Client: The target is N-acetylmuramoyl-L-alanine amidase from Pseudomonadota, or possibly one domain of it.

Target sequence: MRKITKHIIHCSDSLYGDAQSIKRYHLSKGWLDIGYHFVIKQDGTIELGRPLEKMGAHCKGHNKHSIGTCLIGRTVFTDKQFASLKKLHKTLVSTIGELEVYGHYQLTENKTCPNFNAKQVLSKI

Starting minibinder: QEEENYSEAERREYRRIYFRIVLKLFGPGAKVVRELRDYGRENGYDDVDAVLAEVVREFRAEVAAQ

Predicted starting complex, target first:
Amino acid sequence: MRKITKHIIHCSDSLYGDAQSIKRYHLSKGWLDIGYHFVIKQDGTIELGRPLEKMGAHCKGHNKHSIGTCLIGRTVFTDKQFASLKKLHKTLVSTIGELEVYGHYQLTENKTCPNFNAKQVLSKI
Amino acid sequence: QEEENYSEAERREYRRIYFRIVLKLFGPGAKVVRELRDYGRENGYDDVDAVLAEVVREFRAEVAAQ
């Protein structure tokens, strides 16, 4: 099993969408599957993406040892999305073990994604 | 983007972990179990029925023991 040590948080840079729309987009670019493992819609719904057993395609240089979660949104995110993100992270930690949290911008130059402080959001859980 | 070279036992363990995460998130209701089975079949899990039955049984036993 690939050792998973990071939970990397992204946004879709769109006002709406879901796991299916992101998957269609990534497939249209020639990818084999959606790049994220989880997607969180604006209403807080958690959707399944790429199988956990597979390395994601969401953060160059960091895909092998991470889980990628994408919140639908650009700069505005709902309380339901943050509640779901906290629940998801807690569940991952309780099942896989400790995970270091990063926003995409913290691991990749010249990015602002996800446009919120993921470490702060997840630090009090 | 290529799948890692894992043994069948390793792949089975990944599937068990994933199903446990989903059951913890959404509970072991009939709808969730159906969705996990469909998800596994869509993703080529040859052993989906056996693995899912094992994980659901284990999860319910853990809850009952609390």

Consultant: Every structure and binding effect discussed here is a computer prediction, with nothing measured.

Client: Take Lys24→Glu, in the binder's first helix. The lysine rests against the target's Thr91 and hydrogen-bonds to its Ser94 and Thr95. How does the mutant fare?

Consultant: It is inferior to the starting design by the score. Glutamate still touches Thr91 but loses both hydrogen bonds. Shorter reach or reversed charge could be responsible.

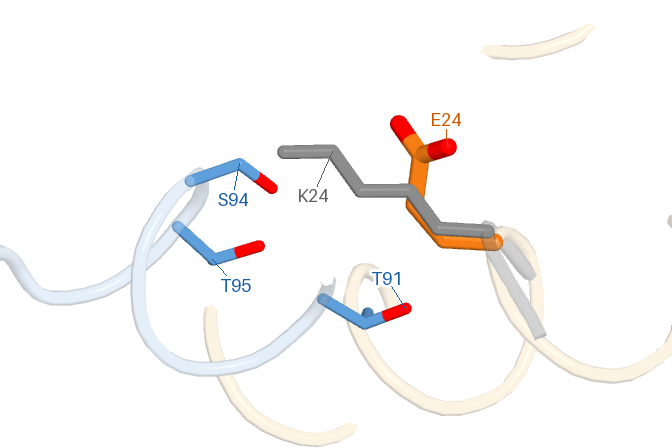
Lys24→Glu beside target Thr91, Ser94 and Thr95, with the old side chain gray, the new one orange and target residues blue. In every panel, a dashed line is a polar contact in that particular model; the text follows the consensus of the predictions, so the two can differ.

Client: What about Leu25→Ile? The leucine lies against Lys87, Leu88 and Thr91 on a target helix, and its backbone hydrogen-bonds to Lys87.

Consultant: By the score, this mutant is inferior. Isoleucine touches the target's Ile46 and Thr91 but gives up Lys87 and Leu88. Binder Tyr14, Arg15 and Ile21 also lose contacts, so branching closer to the backbone may shift how the whole helix sits.

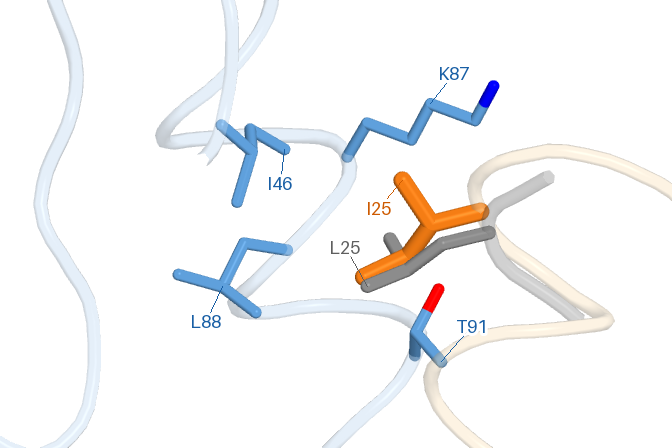
Leu25→Ile with target Ile46, Lys87, Leu88 and Thr91.

Client: And Phe26→Ser? That ring leans on Ile46, in a target strand.

Consultant: The score rates it inferior. Serine makes no lasting contact with the target, and binder Ile21 loses target Ile96. A small polar side chain probably cannot cover the hydrophobic surface that the ring does.

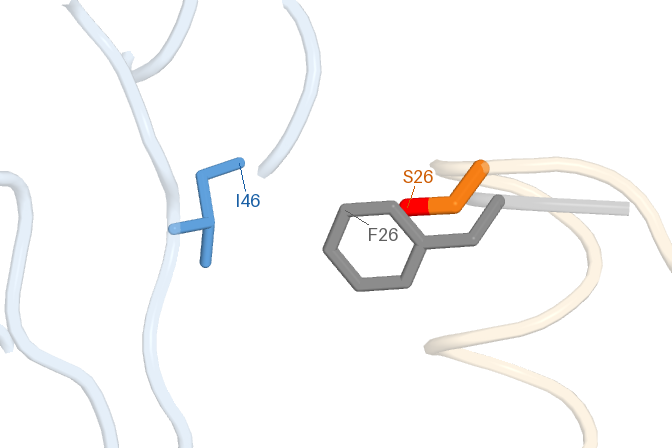
Phe26→Ser near target Ile46.

Client: What does Leu25→Pro do, replacing the leucine that meets the target's Lys87, Leu88 and Thr91?

Consultant: That mutant is far inferior by the score, and the prediction cannot place it reliably on the target. Proline lacks the amide hydrogen used in helical hydrogen bonding, so it likely distorts the helix as well as removing leucine's fit.

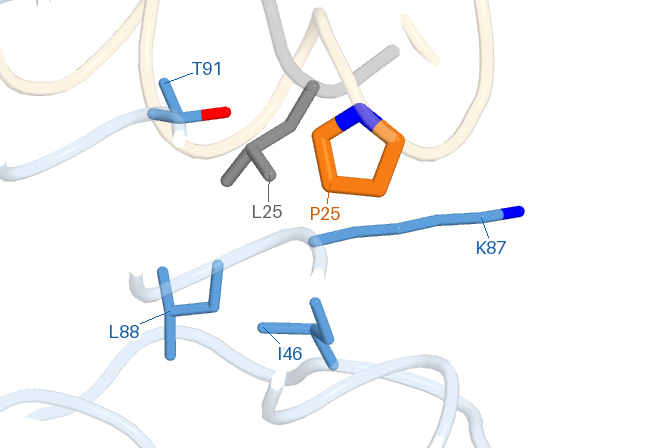
Leu25→Pro with target Ile46, Lys87, Leu88 and Thr91.

Client: Consider Tyr18→Lys, in the first helix. The tyrosine sits against the target's Phe38, Leu48 and Leu52.

Consultant: The result is far inferior by the score. Lysine only grazes target Pro51. Binder Arg15 loses its salt bridge to target Glu53, and binder Tyr39 lets go of target Leu48 and Gly49. A charged tip seems poorly suited to this hydrophobic patch.

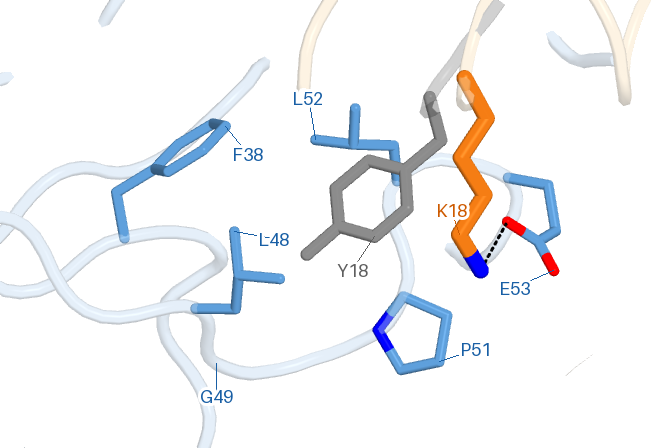
Tyr18→Lys with target Phe38, Leu48, Pro51 and Leu52.

Client: How about Lys24→Gln, again replacing the lysine that touches target Thr91 and bonds to Ser94 and Thr95?

Consultant: It comes out inferior by the score. Glutamine keeps the same contacts, hydrogen bonds included, so they don't explain the drop. Taken with the glutamate mutant, this suggests that lysine's positive charge or length matters.

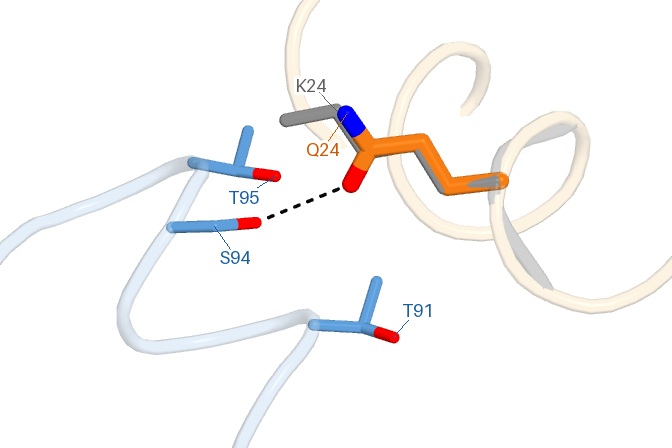
Lys24→Gln with target Thr91, Ser94 and Thr95.

Client: And Tyr18→Gln, in place of the ring that meets the target's Phe38, Leu48 and Leu52?

Consultant: This mutant is far superior by the score and becomes the working design. Glutamine lies against Leu52 and hydrogen-bonds to its backbone. Binder Ile21 trades target Ile96 for Phe38, and binder Tyr45 reaches target Pro51. The neutral amide plausibly satisfies a backbone group that neither tyrosine nor lysine engages, while leaving Ile21 room to take over some hydrophobic packing.

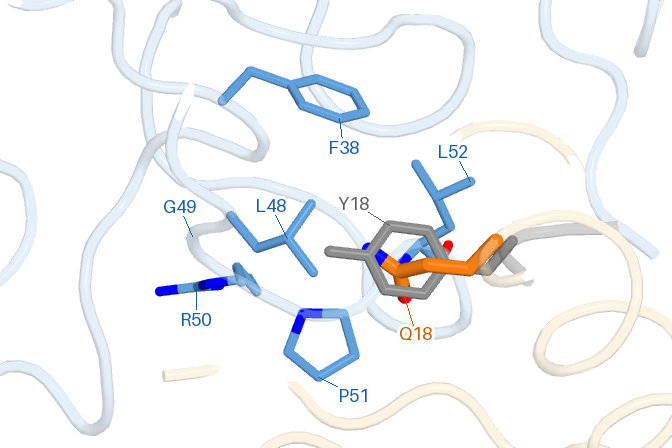
Tyr18→Gln with target Phe38, Leu48, Pro51 and Leu52.

Client: With Gln18 in place, what about Asn43→Tyr in the second helix? The asparagine touches Pro51 in a target loop.

Consultant: It is about level with the working design by the score, so it isn't kept. Tyrosine retains Pro51 and also touches and hydrogen-bonds to target Asp33. Binder Glu42 gains a salt bridge to target Lys23, while binder Tyr45 loses Pro51. These changes may offset one another or simply count for little.

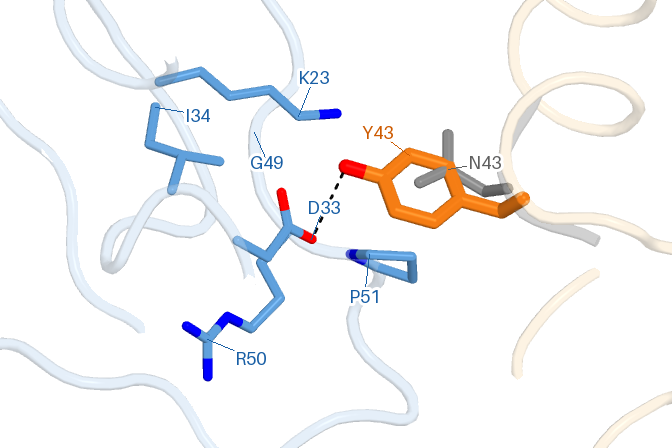
Asn43→Tyr with target Lys23, Asp33 and Pro51.

Client: What of Glu10→Leu, in the first helix? The glutamate hydrogen-bonds to the backbone of the target's Met1.

Consultant: The score is essentially unchanged, and Glu10 stays. Leucine replaces the hydrogen bond with nonpolar contact to Met1, which looks like an even exchange.

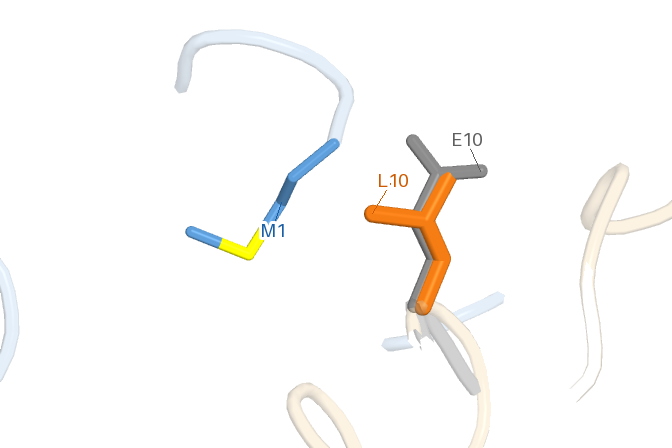
Glu10→Leu beside target Met1.

Client: And Glu3→Gln, in the binder's opening loop, where the glutamate just brushes target Lys54?

Consultant: That is roughly a tie by the score and isn't carried forward. Glutamine touches target Lys54 and Met55 and hydrogen-bonds to the Met55 backbone. Among other shifts, binder Glu4 gains a salt bridge to target Lys64, while binder Arg15 loses its own to target Glu53. The loop may be flexible enough to rearrange without net benefit.

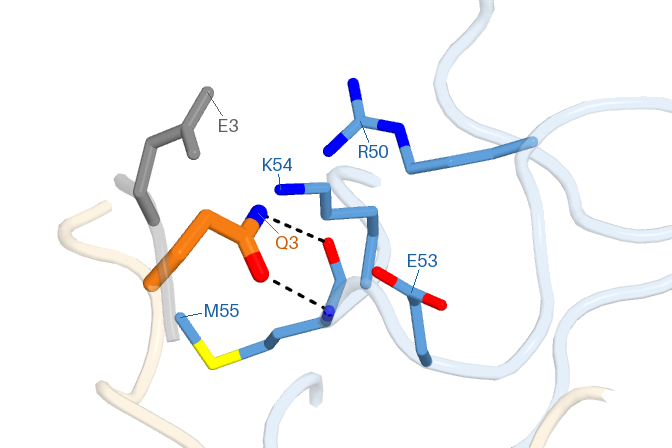
Glu3→Gln with target Glu53, Lys54 and Met55.

Client: Take Tyr14→His. In the working design, this first-helix tyrosine touches the target's Met1, Leu52 and Glu53 and hydrogen-bonds to the backbone of its Arg2.

Consultant: By the score it is inferior. Histidine keeps that bond and touches Met1, Arg2 and Glu53, but misses Leu52. Binder Tyr6, Glu10 and Ile21 lose contacts too. The smaller ring probably fills the space less well.

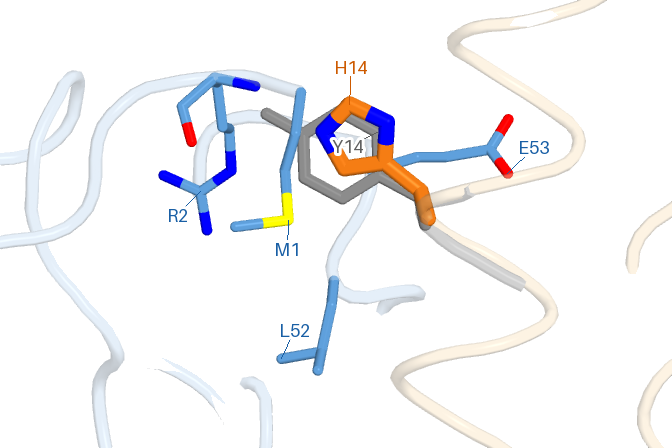
Tyr14→His with target Met1, Arg2, Leu52 and Glu53.

Client: How does Ile21→Trp fare? The isoleucine, also in the first helix, nestles among the target's Phe38, Thr91, Leu92 and Thr95.

Consultant: It ranks far inferior by the score, and no dependable bound arrangement emerges. Tryptophan is likely too bulky for a site that isoleucine already fills.

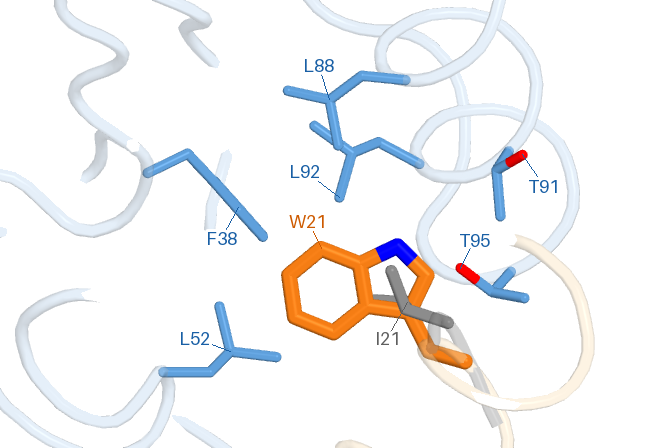
Ile21→Trp with target Phe38, Thr91, Leu92 and Thr95.

Client: What about Arg15→Trp? That first-helix arginine forms a salt bridge with target Glu53.

Consultant: This mutant is superior by the score, so the working design now carries Trp15 along with Gln18. Tryptophan lies against Glu53 and hydrogen-bonds to it, as its ring NH allows. Binder Tyr6 gains a hydrogen bond to Glu53, Tyr14 gains another to target Arg2, and Glu10 settles against target Met1. A closer fit at this end seems to outweigh losing the salt bridge, binder Leu25's contact with target Ile46, and binder Tyr39's hold on target Leu48 and Gly49.

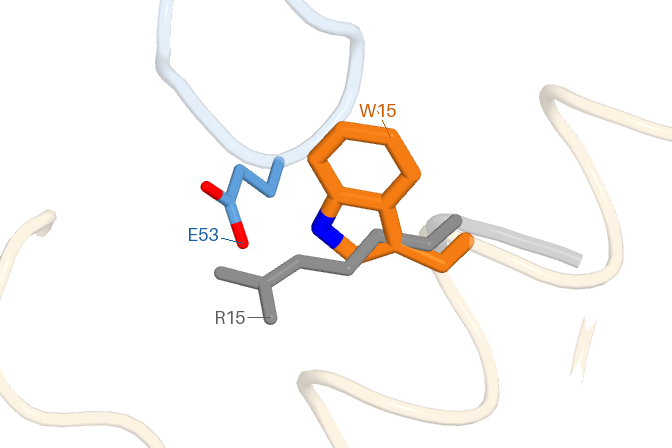
Arg15→Trp beside target Glu53.

Client: On that design, what does Tyr14→Gly do? The tyrosine now touches the target's Met1, Arg2, Leu52 and Glu53, and hydrogen-bonds to Arg2 at both backbone and side chain.

Consultant: The mutant is inferior by the score. Glycine has only slight contact with Met1, and binder Glu10 loses its hydrogen bond there. Binder Tyr6 leaves Glu53 to take up Met1 and the Arg2 backbone bond, and Gln18 bonds to the Glu53 backbone. Those shifts may partly make up for the missing ring.

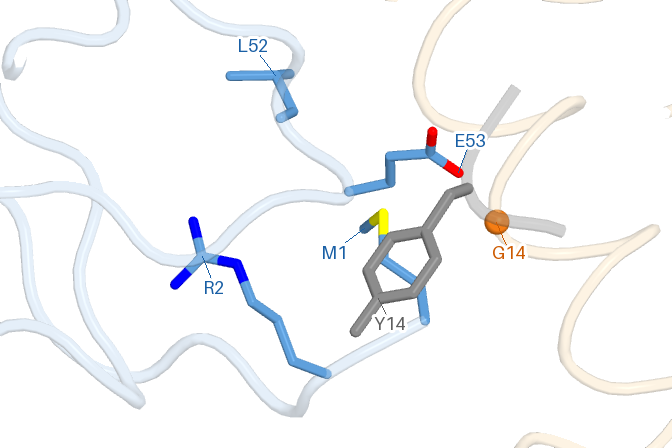
Tyr14→Gly with target Met1, Arg2, Leu52 and Glu53.

Client: And Glu2→Arg, in the opening loop? The glutamate has a salt bridge to target Lys64.

Consultant: By the score there is little difference, and the working design stands. Arginine finds no stable partner on the target, which suggests that this outlying salt bridge contributes little.

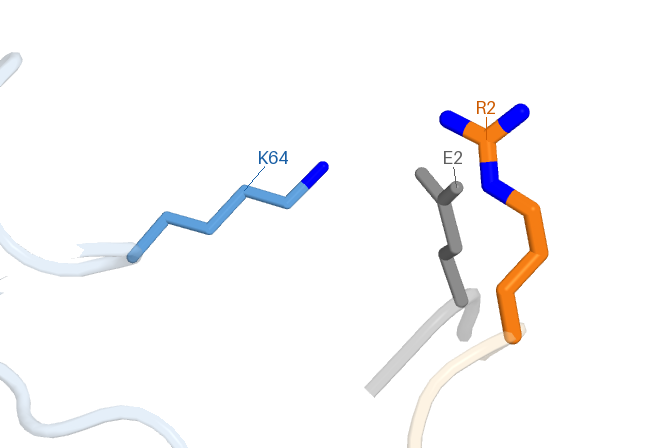
Glu2→Arg near target Lys64.

Client: What about Tyr14→Phe? It removes the hydroxyl from the residue that bonds to target Arg2 and also touches Met1, Leu52 and Glu53.

Consultant: That one is far inferior by the score. Phenylalanine keeps Met1, Leu52 and Glu53 but loses Arg2 entirely, and binder Tyr6 loses its hydrogen bond to Glu53. Bonding to the Arg2 backbone may explain why this costs more than the other substitutions here. Histidine keeps that bond and glycine lets Tyr6 supply it, whereas phenylalanine occupies the site without making it.

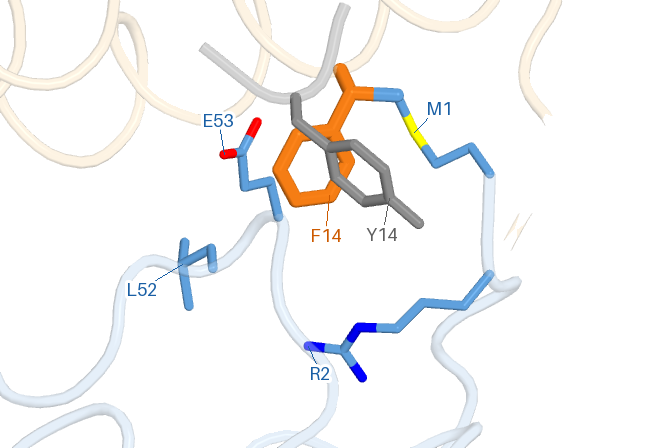
Tyr14→Phe with target Met1, Arg2, Leu52 and Glu53.

Client: Which design is best overall?

Consultant: It is the one carrying Arg15→Trp + Tyr18→Gln. By the score it is far superior to the start, and its interface is predicted with confidence.

Its sequence is: QEEENYSEAERREYWRIQFRIVLKLFGPGAKVVRELRDYGRENGYDDVDAVLAEVVREFRAEVAAQ

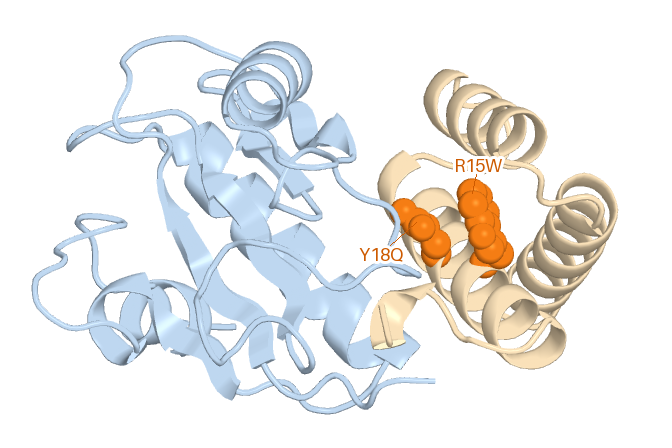
The whole final complex, with the target pale blue, the binder pale orange and the changed side chains, Trp15 and Gln18, as orange spheres.

Client: So what does this target want from a binder?

Consultant: The predictions favor one main helix that combines hydrophobic packing with well-placed hydrogen bonds. The binder's hydrophobic anchors are Ile21 among target Phe38, Thr91, Leu92 and Thr95, Leu25 against target Lys87, Leu88 and Thr91, and Phe26 on target Ile46. Beside them, lysine is preferred at binder position 24, reaching target Ser94 and Thr95.

Along the target's loops, the predictions favor side chains that both pack and hydrogen-bond: binder Tyr14 to Arg2, Trp15 to Glu53, and a neutral Gln18 to the Leu52 backbone. Binder positions 2, 3, 10 and 43 tolerate the substitutions tried, though extra contacts at the edges bring no clear predicted gain.

On the binder, the predictions argue against shrinking Tyr14 or removing its hydroxyl, lysine at 18, a bulky ring at 21, giving up lysine at 24, proline or isoleucine at 25, and a small polar residue at 26.